# A Helical Hairpin on a WXG100 Protein: A Study in Side-Chain Recognition

The target, a WXG100 family type VII secretion target from Faecalibacterium, offered the binder one long face built from two helices. Along its first helix ran a largely greasy strip: Val8, Ile9, Leu13, Phe16, Ala19, Met23, Ala29 and Ala30, with Asp12 and Asn15 at its edge. Trp34 stood in the loop at the turn. The second helix added Leu42, Ile46, Leu49, Val56 and Ala63, interspersed with the charged residues Lys52, Arg55 and Arg62.

The binder, a 92-residue minibinder, was also a helical hairpin. Its first helix lay along the target's second, its loop met Trp34, and its second helix followed the target's first. Everything reported here, structures and outcomes alike, was computed by a model; none of it was measured in a laboratory.

Target sequence: MESNQAQVIRQDLRNFSGAVQNMVQGVRAASISWGDQNYQMLFRSIQGLSIKSKRVLDSGNRAAQAAERFFEISQEQY

Starting design: SKEEIKKAIKELKELKELLKDAYEKKKKLNKEVDEVIKDVKKAKDKSREIKEEALKKLRKVKKYLKVVKTEITRIIEILDDLIKELEKKLAQ

Predicted structure:
Amino acid sequence: MESNQAQVIRQDLRNFSGAVQNMVQGVRAASISWGDQNYQMLFRSIQGLSIKSKRVLDSGNRAAQAAERFFEISQEQY
Amino acid sequence: SKEEIKKAIKELKELKELLKDAYEKKKKLNKEVDEVIKDVKKAKDKSREIKEEALKKLRKVKKYLKVVKTEITRIIEILDDLIKELEKKLAQ
């Protein structure tokens, strides 16, 4: 088990979160001139994903800690 | 210890389930973005400049949907590998 797995998980979680934030901003920026029903559904859905991403990050921090612990356990002590 | 291994497997599986849920929301969003893009293209009450600005922003949203898909897939692959290794150790 490589020591970088926890680092990879953390980096991918940051990239995931950043992409969600960028999508929220993109949808908000596109809404200046729009008020139709499909747009409102999209906006509610992106907000739902944003909330889910926060739960992913919380759980992901615990998963990254688990990966770090198993790297330490897997190392030889010589 | 076996208890620590079981706890770690539980944490990894919990993250995997949350990521699977996020993947389904991403699929729904992708369809909704496509519908909004279609509506923007059909709009007759907006200038060409306004429509092109909205399309540019919506295409960026689709780009980030691809990033979300890639990151979810990569994390799940790592989780699957870690879960398999831990379950193997638990069986020893």

Each variant was compared with the working design, the best found up to that point, which at first was the starting design.

## 1. Leucine 29 to isoleucine

Leu29, in the binder's first helix, lay against Ser45, Ile46 and Leu49 on the target's second helix. The mutation kept the side chain greasy and the same size but moved its branch point closer to the backbone. It was predicted to stabilize the complex by a large margin, and Ile29 entered the working design. The new residue touched the same three target residues, so the contacts do not account for the gain; a better fit of shape is a plausible inference.

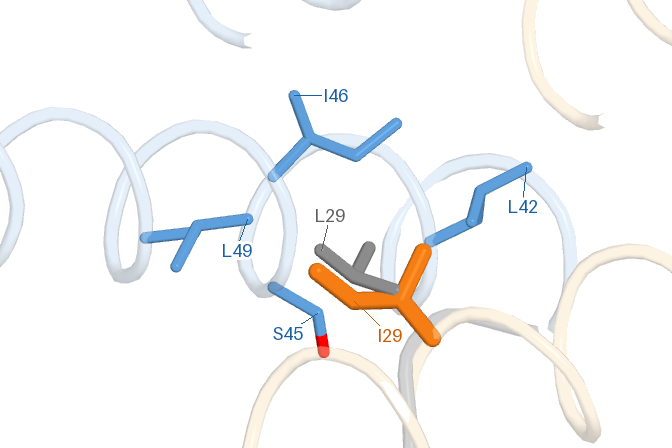
Close-up of leucine 29 to isoleucine, with the old side chain in gray, the new one in orange and target residues Leu42, Ser45, Ile46 and Leu49 in blue. Dashes in these pictures mark polar contacts in a single prediction; the discussion ignores those that don't recur across predictions.

## 2. Glutamate 32 to leucine

Glu32, one turn further along the same helix, rested on the target's Met41 and Leu42 and hydrogen-bonded to Ser45. Leucine removed the charge. The variant was predicted to be about as stable as the working design, which stayed unchanged. Leu32 kept Met41 and Leu42 but lost the hydrogen bond, while the binder's Glu85 gained a contact with the target's Met1. Perhaps the greasier side chain made up for the missing polar link.

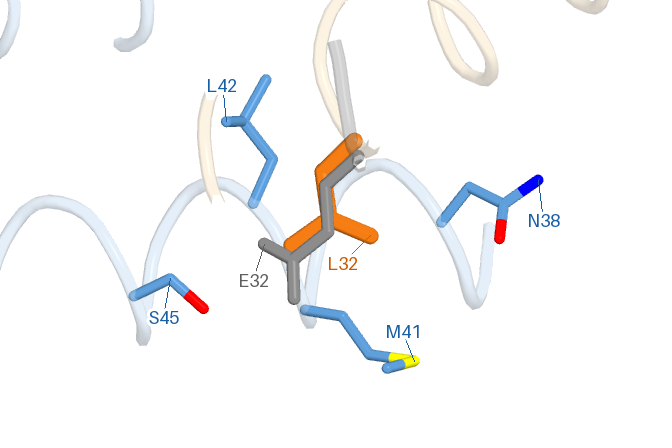
Close-up of glutamate 32 to leucine beside target residues Asn38, Met41, Leu42 and Ser45.

## 3. Isoleucine 50 to leucine

Near the start of the binder's second helix, Ile50 leaned on the target's Trp34. Leucine was a change of shape alone. No real difference was predicted, and the working design kept Ile50. Leu50 had no steady contact with the target, though Glu85 now reached Phe70. The touch on Trp34 at this position was probably worth little, since other binder residues also covered that ring.

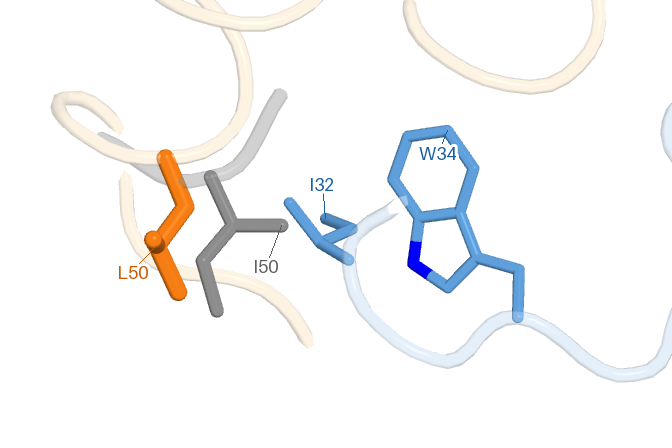
Close-up of isoleucine 50 to leucine, with target residues Ile32 and Trp34.

## 4. Isoleucine 29 to threonine

This mutation returned to position 29, where Ile29 now met Ser45, Ile46 and Leu49. Threonine is also branched next to the backbone, but it is smaller and carries a hydroxyl. The variant was predicted to destabilize the complex, and Ile29 stayed. Thr29 formed a hydrogen bond to Ser45 and still touched Ile46, but it lost Leu49; elsewhere, Glu32 lost Met41. The new polar link apparently did not repay the lost greasy contact.

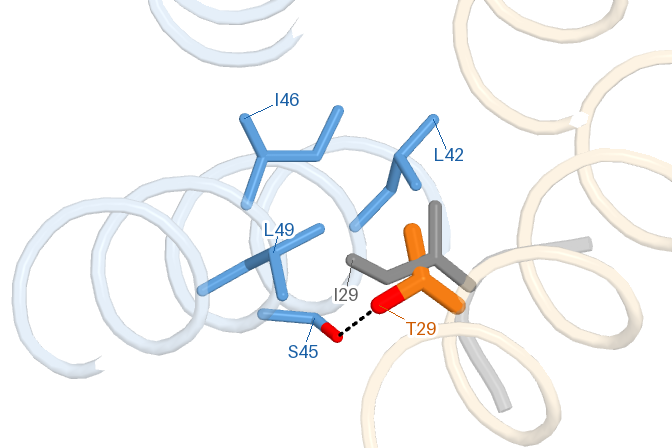
Close-up of isoleucine 29 to threonine, with target residues Leu42, Ser45, Ile46 and Leu49.

## 5. Glutamate 53 to phenylalanine

Glu53, in the binder's second helix, had no steady contact with the target, although Ala29 and Ala30 lay nearby. Phenylalanine replaced a charge with a large aromatic ring. A predicted gain followed, and Phe53 joined Ile29 in the working design. The ring covered both alanines, and the side chain of Lys46 gained a hydrogen bond to the backbone of the target's Ser33. The likely reason is that a broad, greasy side chain suited a patch of small, greasy ones.

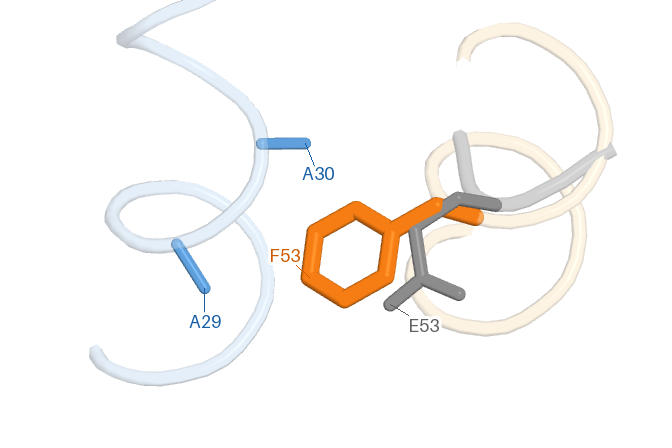
Close-up of glutamate 53 to phenylalanine over target residues Ala29 and Ala30.

## 6. Glutamate 11 to leucine

Glu11, early in the binder's first helix, lay along the target's Arg62 and formed a salt bridge with it. Leucine could offer only greasy contact. The variant was predicted to destabilize the complex, so Glu11 was retained. Leu11 still touched Arg62, but without the salt bridge, and a new contact between the binder's Leu82 and the target's Phe71 did not make up the difference. Losing the opposite charge is the simplest explanation.

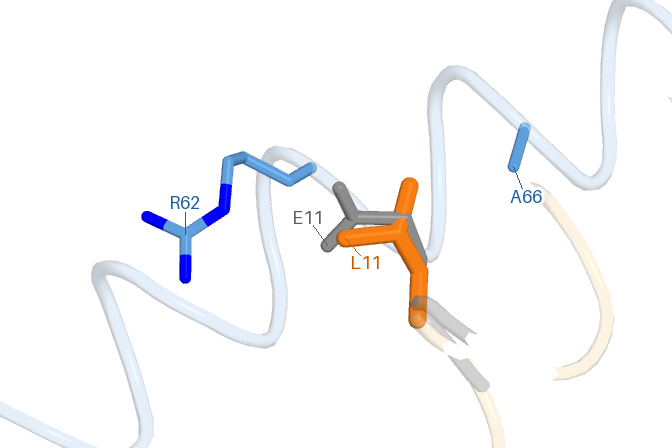
Close-up of glutamate 11 to leucine, with target residues Arg62 and Ala66.

## 7. Leucine 18 to phenylalanine

Leu18 sat mid-helix against the target's Arg55 and Val56. Phenylalanine was greasy too, but larger. The result was a predicted loss, and the mutation was dropped. Phe18 kept Val56 and exchanged Arg55 for Ser59. Across the interface, Lys46 lost its bond to Ser33, Ile50 lost Trp34 and Phe53 lost Ala29, while Lys57, Leu58 and Val61 picked up contacts with Ala29, Ala30 and Gly26. The larger ring may have nudged the helices out of register.

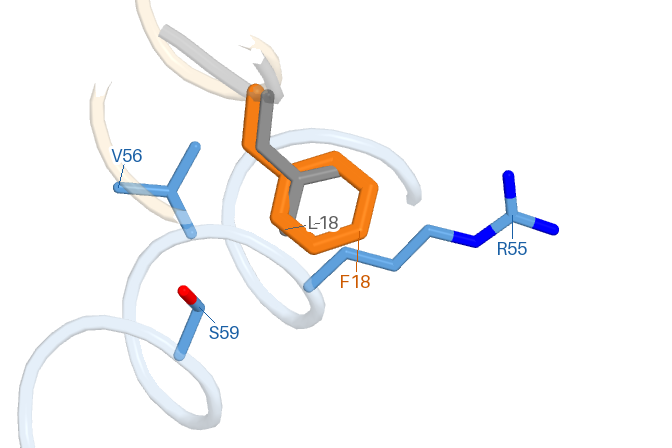
Close-up of leucine 18 to phenylalanine, with target residues Arg55, Val56 and Ser59.

## 8. Lysine 57 to tyrosine

Lys57, one turn beyond Phe53, lay against the target's Gly26. Tyrosine brought a second large ring to the area. It was predicted to destabilize the complex, and Lys57 remained. Tyr57 touched Gly26, Ala29 and Ala30, but Phe53 lost both alanines and Lys46 lost its bond to Ser33. The two rings probably competed for the same small patch.

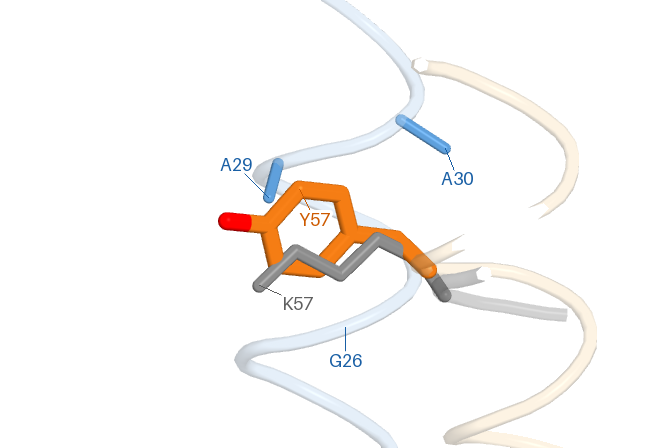
Close-up of lysine 57 to tyrosine, with target residues Gly26, Ala29 and Ala30.

## 9. Isoleucine 75 to serine

Ile75, toward the far end of the binder's second helix, covered the target's Asp12 and Leu13. Serine was smaller and polar. The variant carried a predicted loss, leaving the working design as it was. Ser75 made only fleeting contact with Asp12 and Leu13. Leu15 moved from Val56 to Leu13, and Lys25 lost Ser45 and Gly48. Serine was probably too short and too polar to fill the space beside Leu13.

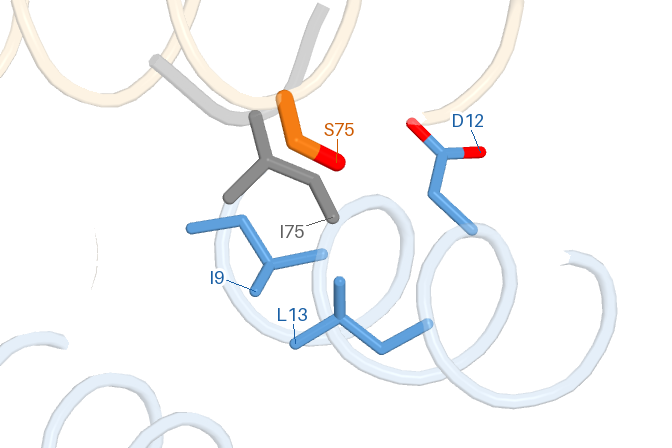
Close-up of isoleucine 75 to serine, with target residues Ile9, Asp12 and Leu13.

## 10. Glutamate 11 to isoleucine

Position 11 was changed again, from the Glu11 that held Arg62 by contact and salt bridge to a branched, greasy isoleucine. The predicted loss was large, and Glu11 stayed. Ile11 touched Arg62 and also Ala63, but the salt bridge was gone. Among several distant shifts, Val36 lost Tyr39 and Phe53 lost Ala29. The missing charge pair fits both variants at this position; the contacts do not show why isoleucine fared so much worse than leucine had.

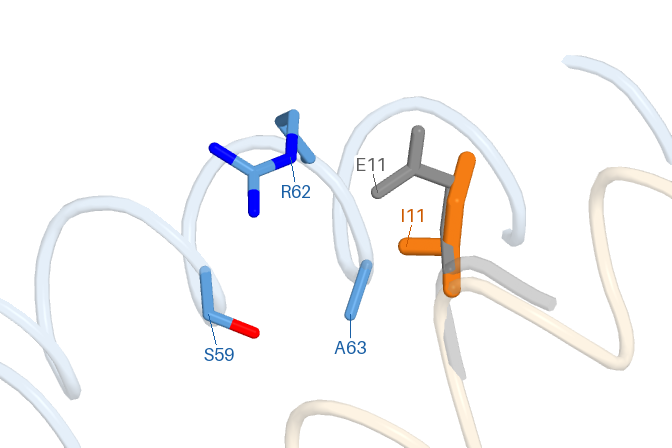
Close-up of glutamate 11 to isoleucine, with target residues Ser59, Arg62 and Ala63.

## 11. Lysine 28 to arginine

Lys28, in the binder's first helix, only grazed the target's Ser45. Arginine kept the positive charge on a bulkier head. The complex was predicted to be less stable, and Lys28 was kept. Arg28 grazed Ser45 just as lightly. Elsewhere, Lys25 lost Ser45 and Gly48, and Ile50 lost Trp34, while Lys57, Leu58 and Val61 gained contacts. Nothing at position 28 itself explains the loss.

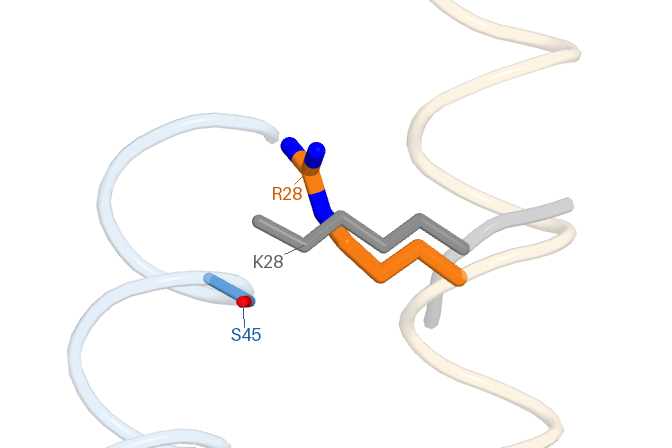
Close-up of lysine 28 to arginine near target residue Ser45.

## 12. Alanine 54 to leucine

Ala54, in the binder's second helix, sat flat against the target's Trp34. Leucine extended the greasy side chain. This was predicted to destabilize the complex, so the alanine survived. Leu54 touched Ala30, Ser33 and Trp34, but Ile50 and Lys51 both lost Trp34, and Lys46 lost its bond to Ser33. The added bulk probably displaced neighbors that had shared the tryptophan.

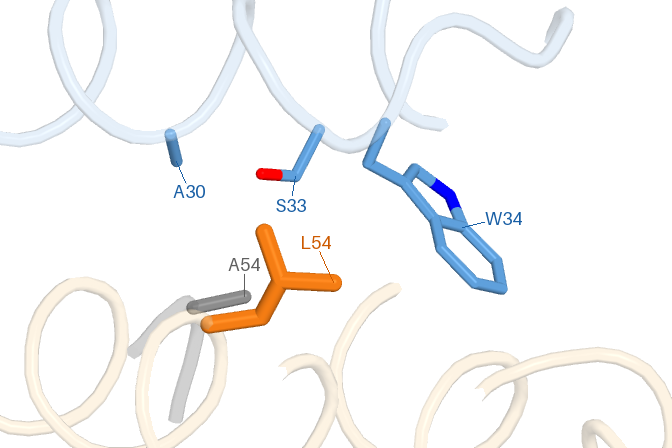
Close-up of alanine 54 to leucine, with target residues Ala30, Ser33 and Trp34.

## 13. Tyrosine 64 to leucine

Tyr64, midway along the binder's second helix, covered the target's Ala19, Asn22 and Met23 and hydrogen-bonded to Asn22. Leucine had no polar group to offer. The predicted stability hardly moved, and the working design kept Tyr64. Leu64 still touched all three residues, without the hydrogen bond. This suggests that greasy cover mattered more here than the polar link.

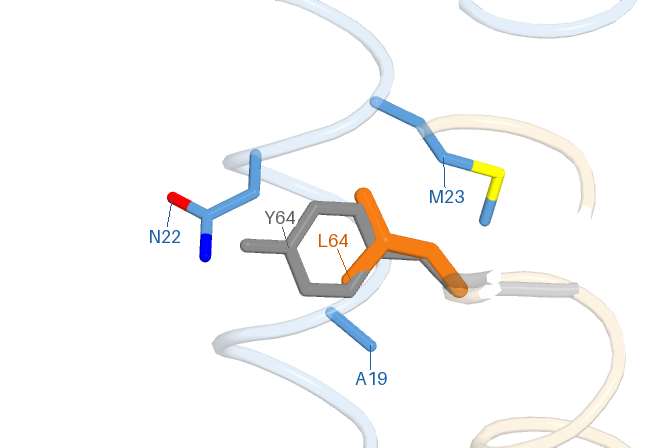
Close-up of tyrosine 64 to leucine, with target residues Ala19, Asn22 and Met23.

## 14. Tyrosine 64 to aspartate

The same tyrosine, with the same contacts to Ala19, Asn22 and Met23, was next replaced by a short, charged side chain. The variant showed a predicted loss and was not carried forward. Asp64 touched only Met23. Arg74 gained a contact with the target's Asp12, while Lys25 lost Ser45 and Gly48. A small, charged group was probably a poor cover for Ala19 and Met23.

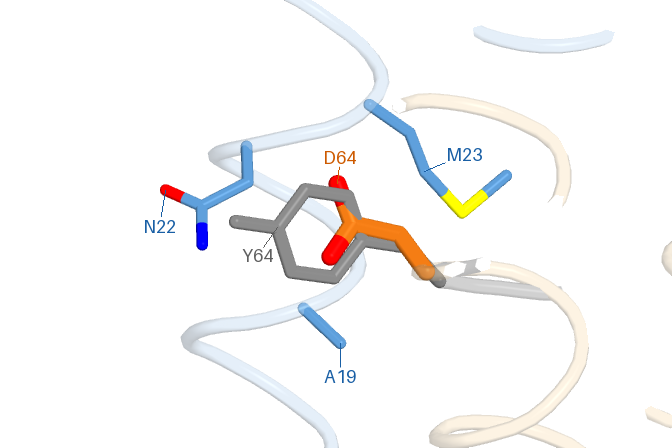
Close-up of tyrosine 64 to aspartate, with target residues Ala19, Asn22 and Met23.

## 15. Valine 68 to arginine

Val68, one turn further on, lay against the target's Phe16. Arginine was long and positively charged. A large predicted loss resulted, and Val68 stayed. Arg68 left Phe16 and merely brushed Asn15. Leu15 moved from Val56 to Leu13, and Lys46 lost its bond to Ser33. The likely cause is that a bulky charge could not take valine's place in a greasy contact.

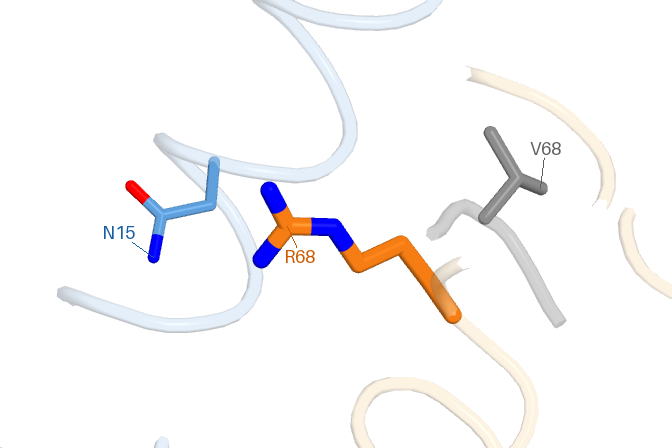
Close-up of valine 68 to arginine near target residue Asn15, with the old binder laid onto the new model.

## 16. Leucine 86 to lysine

Leu86, near the end of the binder's second helix, touched the target's Phe70. Lysine exchanged a greasy side chain for a long, charged one. The prediction was essentially level, and the working design stood. However, the binder was modelled in a different placement on the target, where Lys86 touched Tyr39 and hydrogen-bonded to it. With the whole arrangement changed, the result says little about what position 86 needs beside Phe70.

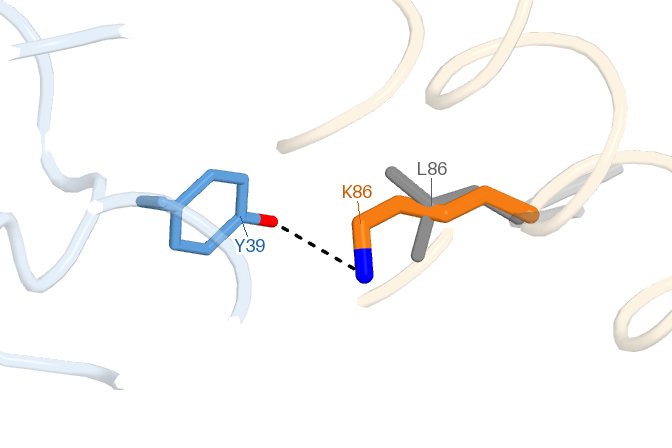
Close-up of leucine 86 to lysine beside target residue Tyr39, with the old binder laid onto the new model.

## The final design

The best design overall carried two mutations, leucine 29 to isoleucine and glutamate 53 to phenylalanine. Together they gave a large predicted gain over the starting design.

Final design: SKEEIKKAIKELKELKELLKDAYEKKKKINKEVDEVIKDVKKAKDKSREIKEFALKKLRKVKKYLKVVKTEITRIIEILDDLIKELEKKLAQ

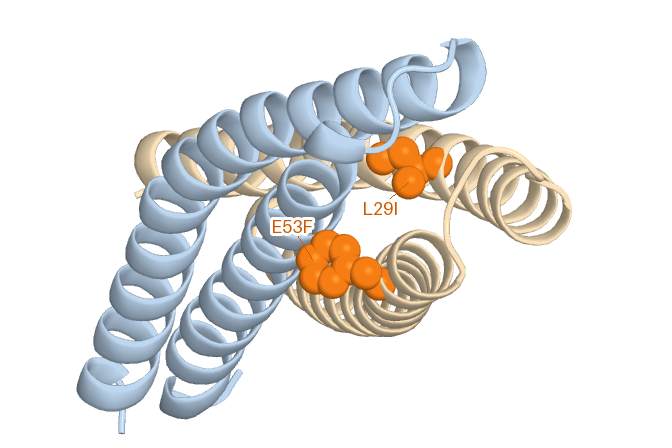
The whole final complex, with the target in pale blue, the binder in pale orange and the side chains that differ from the start as orange spheres.

## What this target wants from a binder

The predictions favored greasy side chains of fitted size along the target's two helices. At position 29, facing Ser45, Ile46 and Leu49, isoleucine was preferred to both leucine and threonine. Valine at 68, against Phe16, and isoleucine at 75, against Asp12 and Leu13, were preferred to the polar or charged replacements tried. Position 64 accepted tyrosine or leucine over Ala19 and Met23, but not aspartate.

Size had limits. One aromatic ring at 53 suited Ala29 and Ala30, whereas a second at 57 was predicted to cost stability. Leucine at 18 was preferred to phenylalanine, and alanine at 54, against Trp34, to leucine.

Charge was favored where it had a partner: glutamate at 11, facing Arg62, outdid both greasy substitutes. Positions 32 and 50 tolerated leucine. Lysine at 28 was preferred to arginine for no visible reason, and position 86 remained unsettled.

For this target, then, the predictions favor matching greasy surface with well-sized greasy side chains, keeping the charge pair with Arg62, and avoiding both buried charge and extra bulk around Trp34 and the neighboring alanines.